Client: My target is a bacterial EthD family reductase: MIRLSVLYPATEGARFDKDYYMANHIPLCREKLGDALRGVSVAFGVSGAAPGSPAPYVCIAHLDFDSVESFQQAFMGAAPALGADLKNYSDIQAVVQVSEVA

My starting design is a 78-residue minibinder: QEEKERKRKEQEEKIEKFFEKKLRKFQELLKRLRRLAEQSSDTEKVAREIVLSLFLFLIEFIQDYTFLIDDLEKEQEQ

The predicted pose of the binder on its target:
Amino acid sequence: MIRLSVLYPATEGARFDKDYYMANHIPLCREKLGDALRGVSVAFGVSGAAPGSPAPYVCIAHLDFDSVESFQQAFMGAAPALGADLKNYSDIQAVVQVSEVA
Amino acid sequence: QEEKERKRKEQEEKIEKFFEKKLRKFQELLKRLRRLAEQSSDTEKVAREIVLSLFLFLIEFIQDYTFLIDDLEKEQEQ
């Protein structure tokens, strides 16, 4: 299982439209990535580990695929639409990581 | 008129700097991938790592370019 993680850093003045993301962007991901997308999880930041500290990320999303090849093939078709939608919910440069799920 | 021309030159410089930075990052990525290929005898592992690394570079590029274009469009609406 391959996991694409999209982490949106919490920065001062950053914009992240949670309602648009859940109502529009996530459904767009499901539509464009199709059956290759095995799982989606979205978590919104609440707090950091230190007392009173803010969450380091406003949003963390995980998209799961069976393999690197399945991920790459699905993303090639989806990338233009997903890329064009980024500005509609955020001005944050997300940190992106690919991981192997243990 | 002169203000309009100055703003246009500033946008052209932003675009140029963006591509210069991205090309420099790409050159560094290629150097790392060459070293990986030269140091490893596991050709399948190296091939998978190269393809994944190039793909992740593309994802980051799409994100950064989208925000650059959005910023430039907002400046033109002034």
């Amino acid at each position: 299982m391959i996991r694409l993680s999209v982490l949106y850093p919490a920065t001062e003045g950053a914009r992240f439209d949670k309602d648009y993301y859940m109502a529009n962007h996530i459904p767009l991901c499901r539509e464009k990535l199709g059956d290759a997308l095995r799982g989606v999880s979205v978590a919104f930041g609440v707090s950091g580990a230190a007392p009173g500290s803010p969450a380091p990320y406003v949003c963390i999303a995980h998209l799961d695929f069976d393999s690197v090849e399945s991920f790459q093939q699905a993303f090639m078709g989806a990338a233009p639409a997903l890329g064009a939608d980024l500005k509609n919910y955020s001005d944050i440069q997300a940190v992106v990581q690919v991981s192997e799920v243990a | 008129q002169e203000e309009k021309e100055r703003k246009r030159k500033e946008q052209e410089e932003k675009i140029e700097k963006f591509f210069e930075k991205k090309l420099r990052k790409f050159q560094e990525l290629l150097k790392r991938l060459r070293r990986l290929a030269e140091q490893s005898s596991d050709t399948e592992k190296v091939a998978r790592e190269i393809v994944l690394s190039l793909f992740l570079f593309l994802i980051e590029f799409i994100q950064d370019y989208t925000f650059l274009i959005d910023d430039l469009e907002k400046e033109q609406e002034q």

Where do they meet?

Consultant: The binder's second helix lies across a largely hydrophobic site: the target's helical stretch from Val68 to Lys87, a loop including Ser90 to Ala94, and a strand carrying Val96 and Val98. Every structure and outcome here is computed, with no experiment behind it.

Client: Binder Phe55 touches target Phe71, Gln72, Phe75 and Met76, while binder Leu58 has no steady partner. Would you expect Phe55Val with Leu58Arg to loosen the hold?

Consultant: No, the predicted hold tightens. Val55 keeps Phe71 and Gln72, while Arg58 lies against Met76 and hydrogen-bonds to the backbone of Phe75 and Met76. Those bonds may outweigh the lost aromatic packing, though neither change is isolated. This mutant becomes the parent, the best design so far.

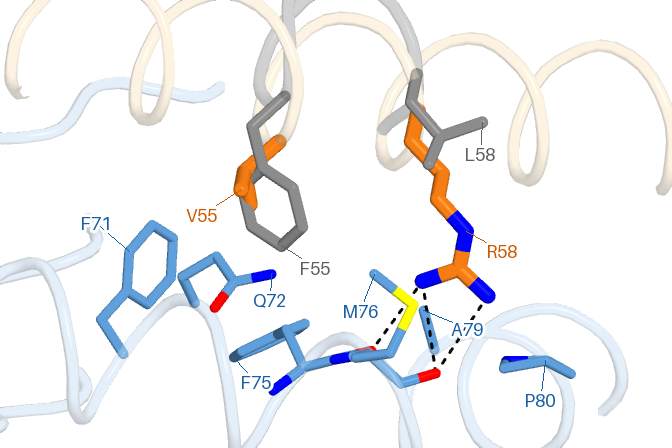
Phe55Val and Leu58Arg near target Phe71, Gln72, Phe75 and Met76, with old side chains gray, new ones orange and target residues blue. Only one of the repeated predictions is pictured each time, with dashes for its possible hydrogen bonds; the description keeps to bonds found in a majority of the models.

Client: Leu56 touches target Val98, and Phe67 touches the target's Leu86-to-Ile92 stretch. Is predicted binding lower or higher after Leu56Asp with Phe67Leu?

Consultant: Far lower, with no reliable placement of the binder. Burying a charge against valine is a plausible cause, but the changes come together. The parent stays.

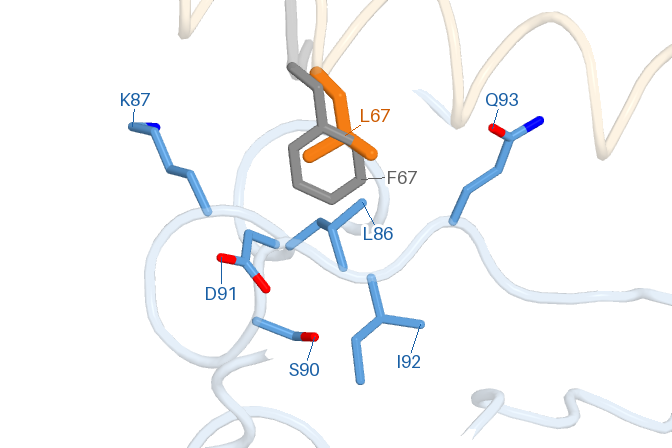
Phe67Leu near target Leu86, Lys87 and Ser90 to Gln93.

Client: Take Leu56Met alone, at that Val98 contact. Is it modelled as affinity-enhancing, affinity-reducing or neutral?

Consultant: Affinity-reducing, so it is dropped. Methionine reaches target Val96, Gln97 and Val98, but touching more need not mean fitting better. Branched leucine may sit more snugly on this strand.

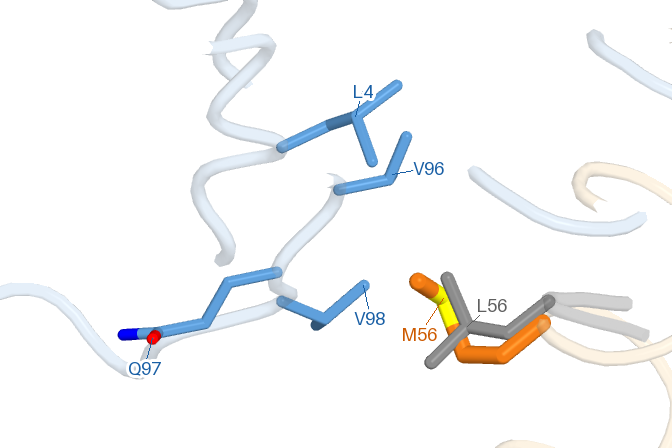
Leu56Met near target Val96, Gln97 and Val98.

Client: Ile15, in the binder's first helix, has no lasting target contact. Is Ile15Val predicted tighter or looser than the parent?

Consultant: Neither, it is about the same. Valine makes no steady contact either, and Ile15 stays.

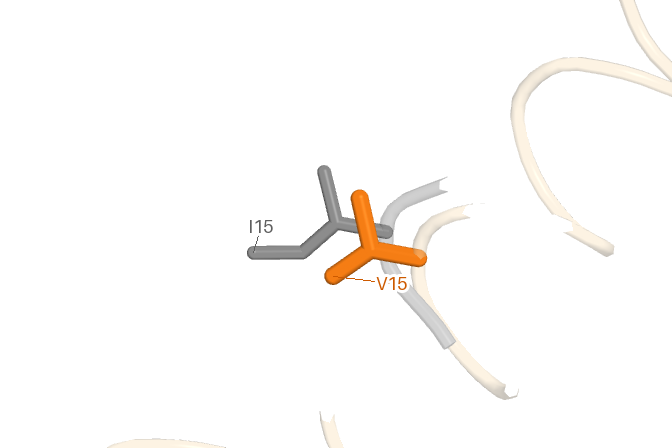
Ile15Val, with no target residue close enough to draw.

Client: Glu12 lacks a steady partner, Leu52 touches target Val68, Phe71 and Val98, and Asp64 hydrogen-bonds to target Gln93. Would you expect Glu12Lys, Leu52Ile and Asp64Lys together to loosen the hold?

Consultant: No, the computed hold tightens, giving a new parent. Lys12 remains unengaged, Ile52 keeps only the two valines, and Lys64 rests on Gln93 without the hydrogen bond. These contacts don't explain the gain or single out a change.

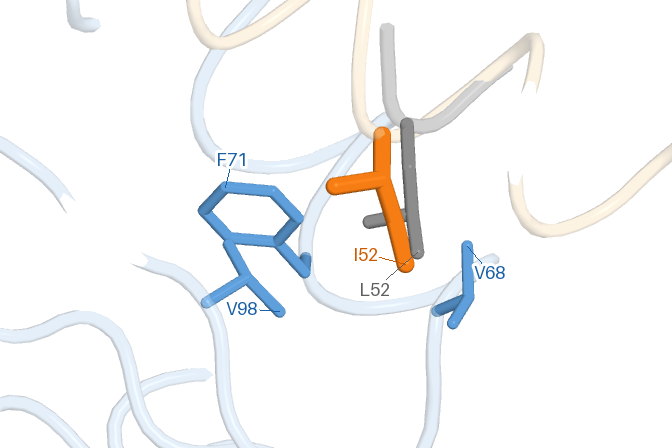
Leu52Ile near target Val68, Phe71 and Val98.

Client: Leu56 now touches target Val96 and Val98. Is predicted binding lower or higher after Leu56Phe?

Consultant: Much lower, and no dependable complex emerges. The ring is probably too bulky against the strand, so leucine stays.

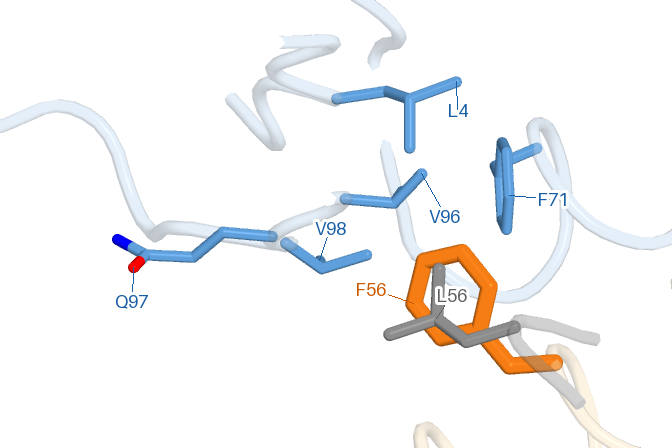
Leu56Phe near target Leu4, Phe71 and Val96 to Val98.

Client: Phe67 lies against target Leu86, Ser90, Asp91 and Ile92. How do the predictions classify Phe67Tyr?

Consultant: Strongly affinity-reducing, with the binder's position uncertain. The extra hydroxyl may be hard to accommodate in this particular parent, which keeps Phe67.

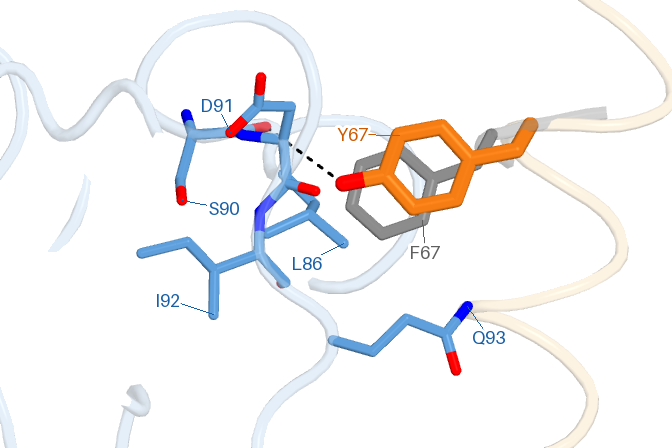
Phe67Tyr near target Leu86 and Ser90 to Gln93.

Client: Ile52 sits on target Val68 and Val98. Is Ile52Trp modelled as tighter or looser?

Consultant: Far looser, without a convincing binding arrangement. Tryptophan likely overfills a space that takes leucine or isoleucine, and it is dropped.

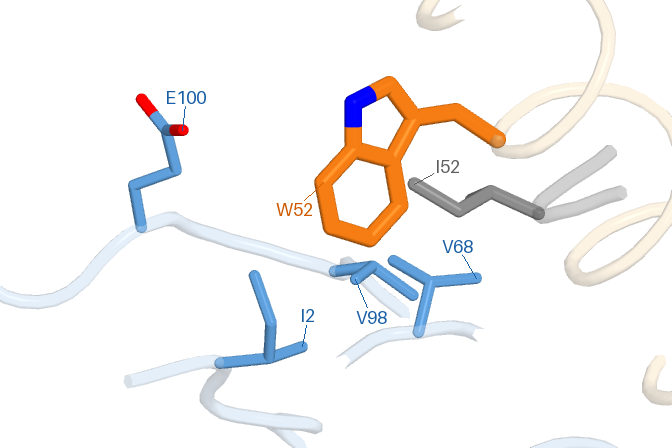
Ile52Trp near target Ile2, Val68, Val98 and Glu100.

Client: Lys64 rests on target Gln93. Would you expect Lys64Glu to loosen the hold?

Consultant: No, it is predicted to tighten, and this becomes the parent. Glu64 only grazes Gln93, so direct contact doesn't explain it. The charge reversal may matter.

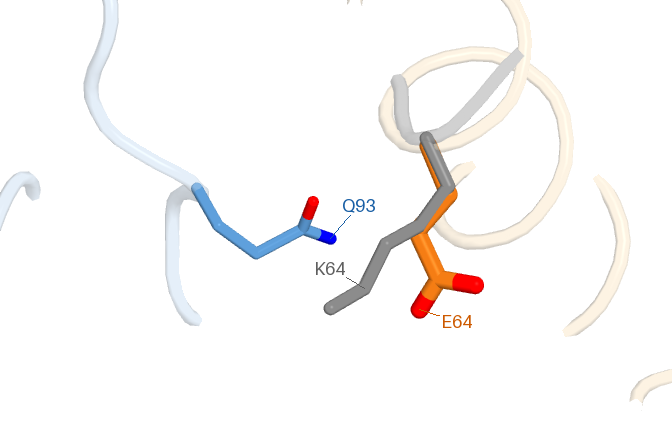
Lys64Glu beside target Gln93.

Client: Glu64 grazes target Gln93, Thr66 touches Lys87 and hydrogen-bonds to Gly83's backbone, and Phe67 lies against Leu86 and the loop. Is computed binding lower or higher after Glu64Gly, Thr66Val and Phe67Tyr?

Consultant: Essentially the same, so the parent stays. Gly64 hardly meets Gln93, and Val66 keeps Lys87 but loses its bond. Tyr67 retains the ring's contacts and bonds to target Ile92's backbone, while binder Arg58 loses its bond to Phe75. Gains and losses may cancel, and tolerance of tyrosine seems to depend on its neighbors.

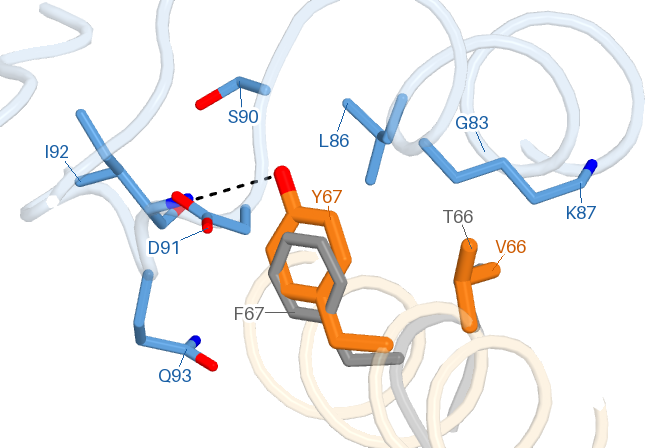
Phe67Tyr and Thr66Val near target Gly83, Leu86, Lys87 and Ser90 to Gln93.

Client: Ile59 touches target Phe75. Gln63 touches target Leu86, Gln93 and Ala94, hydrogen-bonding to Ala94's backbone. How would you classify the predicted effect of Ile59Lys with Gln63Ser?

Consultant: Severely affinity-reducing, with no trustworthy placement, so both are dropped. Lysine brings charge to a hydrophobic patch, and serine is probably too short for the backbone bond. Either could be responsible.

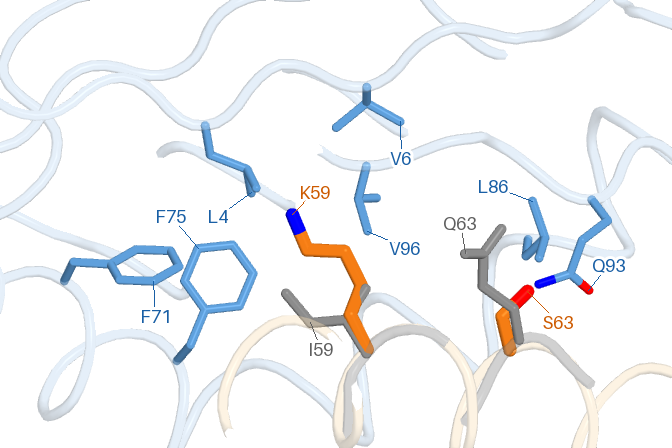
Ile59Lys and Gln63Ser, laid onto the parent's pose, near target Phe75, Leu86, Gln93 and Val96.

Client: Thr43, in the binding helix, has no steady target partner. Is Thr43Pro predicted tighter or looser?

Consultant: Looser, so threonine stays. Proline is also unengaged, yet binder Arg58 loses its bond to target Phe75 while Ile59 gains Val96. Proline may disturb the helix and shift its seating.

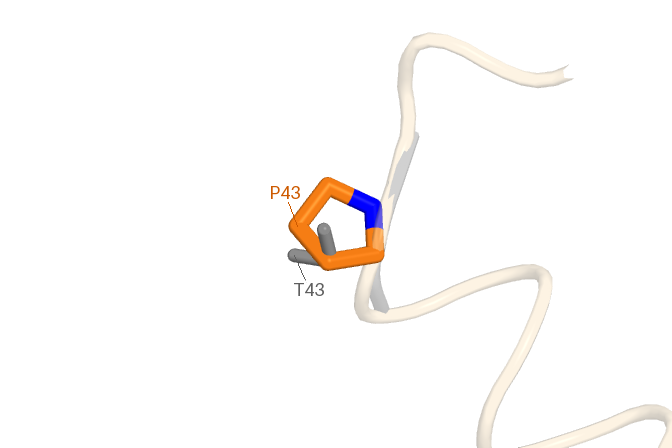
Thr43Pro, with no target residue near enough to show.

Client: Glu60 touches target Val96. Would you expect Glu60Leu to loosen the hold?

Consultant: Yes, the modelled hold loosens, and glutamate stays. Leucine still touches Val96, and binder Arg48 gains target Val68, so the contacts leave the loss unexplained.

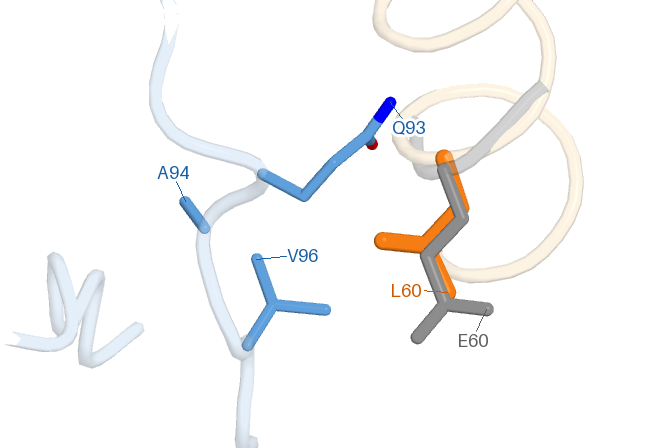
Glu60Leu near target Gln93, Ala94 and Val96.

Client: With Glu60 on target Val96 and Gln63 bonded to Ala94, is predicted binding lower or higher after Glu60Tyr with Gln63Ile?

Consultant: Far lower, with no settled arrangement, and neither is kept. Isoleucine's side chain cannot make that bond and tyrosine adds bulk, but their effects can't be separated.

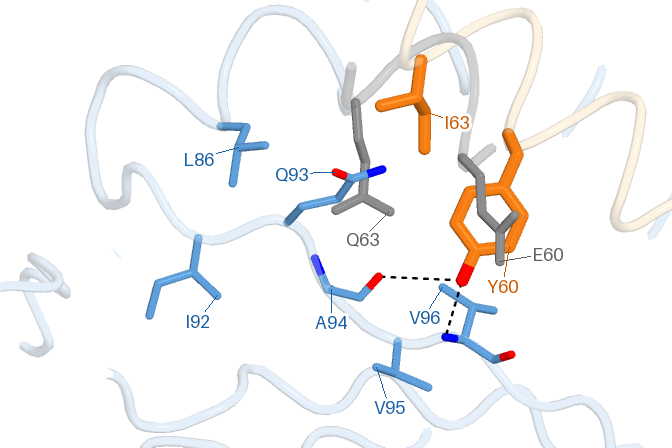
Gln63Ile and Glu60Tyr near target Leu86 and Ile92 to Val96.

Client: How do the predictions classify Gln63Met alone, at that same contact with target Leu86, Gln93 and Ala94?

Consultant: Strongly affinity-reducing, so glutamine stays. Methionine still touches Leu86 and Ala94, but the backbone bond disappears, and binder Arg58 and Ile62 lose contacts too. Since the two side chains are similar in size, glutamine's amide probably anchors the helix.

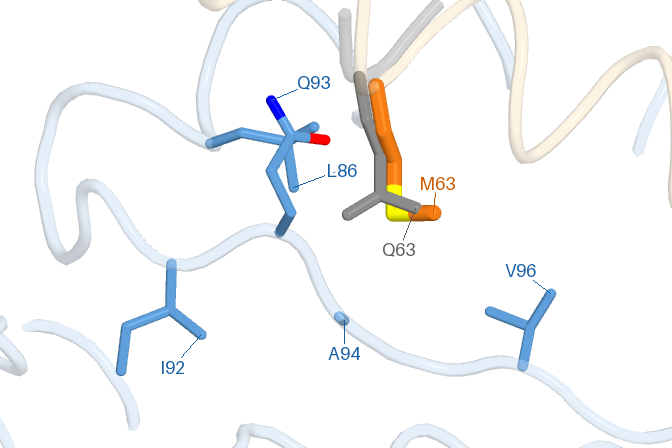
Gln63Met near target Leu86, Ile92, Gln93, Ala94 and Val96.

Client: Phe67 still touches target Leu86, Ser90, Asp91 and Ile92. Is Phe67Leu alone predicted tighter or looser?

Consultant: Tighter, making it the parent. Leucine touches Leu86, Asp91 and Gln93. Binder Arg48 gains a salt bridge to target Glu100, Glu64 meets Gln93, and Thr66 settles against Gly83. The smaller side chain may let the helix seat better. This also points to Leu56Asp as the trouble in the earlier pair, although that parent differed.

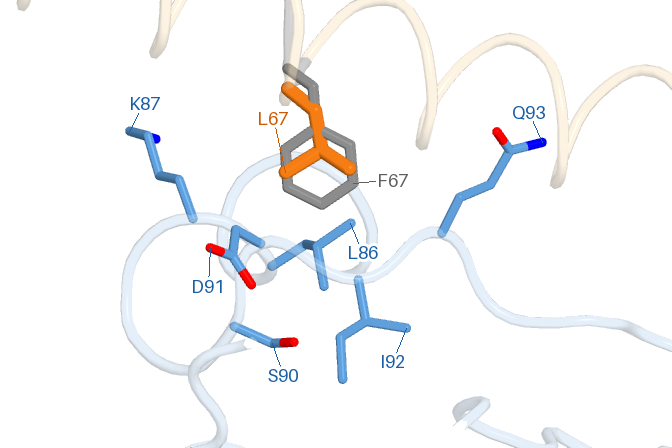
Phe67Leu beside target Leu86, Lys87 and Ser90 to Gln93.

Client: Val51 touches target Val68 and Gln72, and Glu64 now hydrogen-bonds to target Gln93. Would you expect Val51Thr with Glu64Lys to loosen the hold?

Consultant: Yes, the predicted hold loosens greatly, and both are dropped. Thr51 keeps the same partners but puts a hydroxyl beside valine, while Lys64 bonds to Gln93 only through backbone. The result fits the earlier preference for glutamate, though threonine may share the blame.

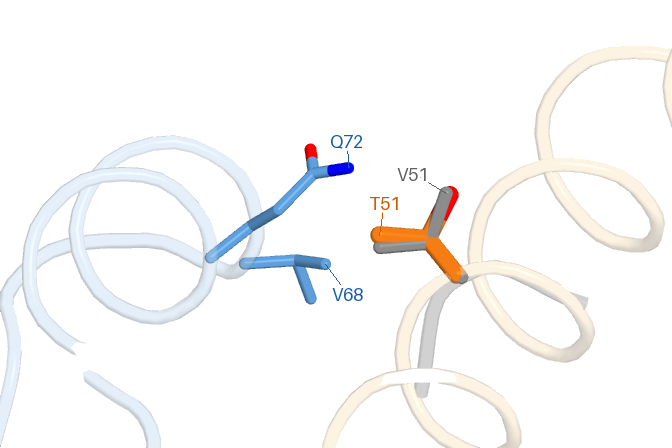
Val51Thr near target Val68 and Gln72.

Client: Which design is best overall?

Consultant: The Phe67Leu parent, predicted to bind far better than the start, with a confidently modelled interface. It carries Glu12Lys, Leu52Ile, Phe55Val, Leu58Arg, Asp64Glu and Phe67Leu: QEEKERKRKEQKEKIEKFFEKKLRKFQELLKRLRRLAEQSSDTEKVAREIVISLVLFRIEFIQEYTLLIDDLEKEQEQ

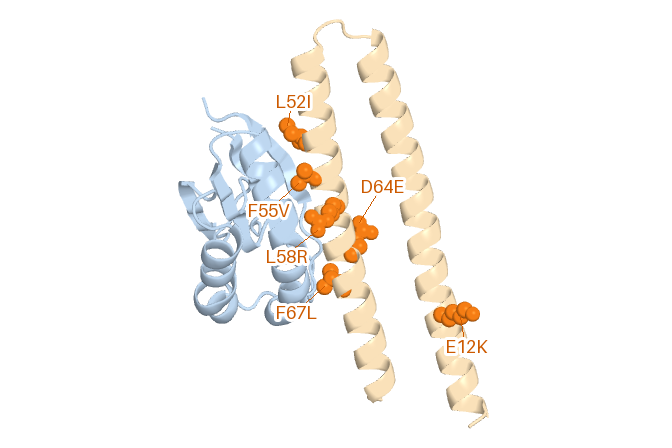
The final complex, with the target pale blue, the binder pale orange and side chains that differ from the start as orange spheres.

Client: What does this target want from a binder?

Consultant: The predictions favor a helix with moderately sized aliphatic side chains: Val51, Ile52, Val55, Leu56 and Ile59 against target Val68, Phe71, Phe75, Val96 and Val98, and Leu67 against Leu86 and the loop. They also favor polar groups that reach the target's backbone, most clearly Gln63 to Ala94, accompanied by Arg58 to Phe75 and Met76, and Thr66 to Gly83. Glutamate is preferred to leucine at binder position 60 and to lysine at 64.

They argue against large aromatics at binder positions 52 and 56, methionine at 56, losing the amide at 63, and proline at 43. Charge at 56 or 59 also looks unfavorable, though that evidence comes only from paired changes.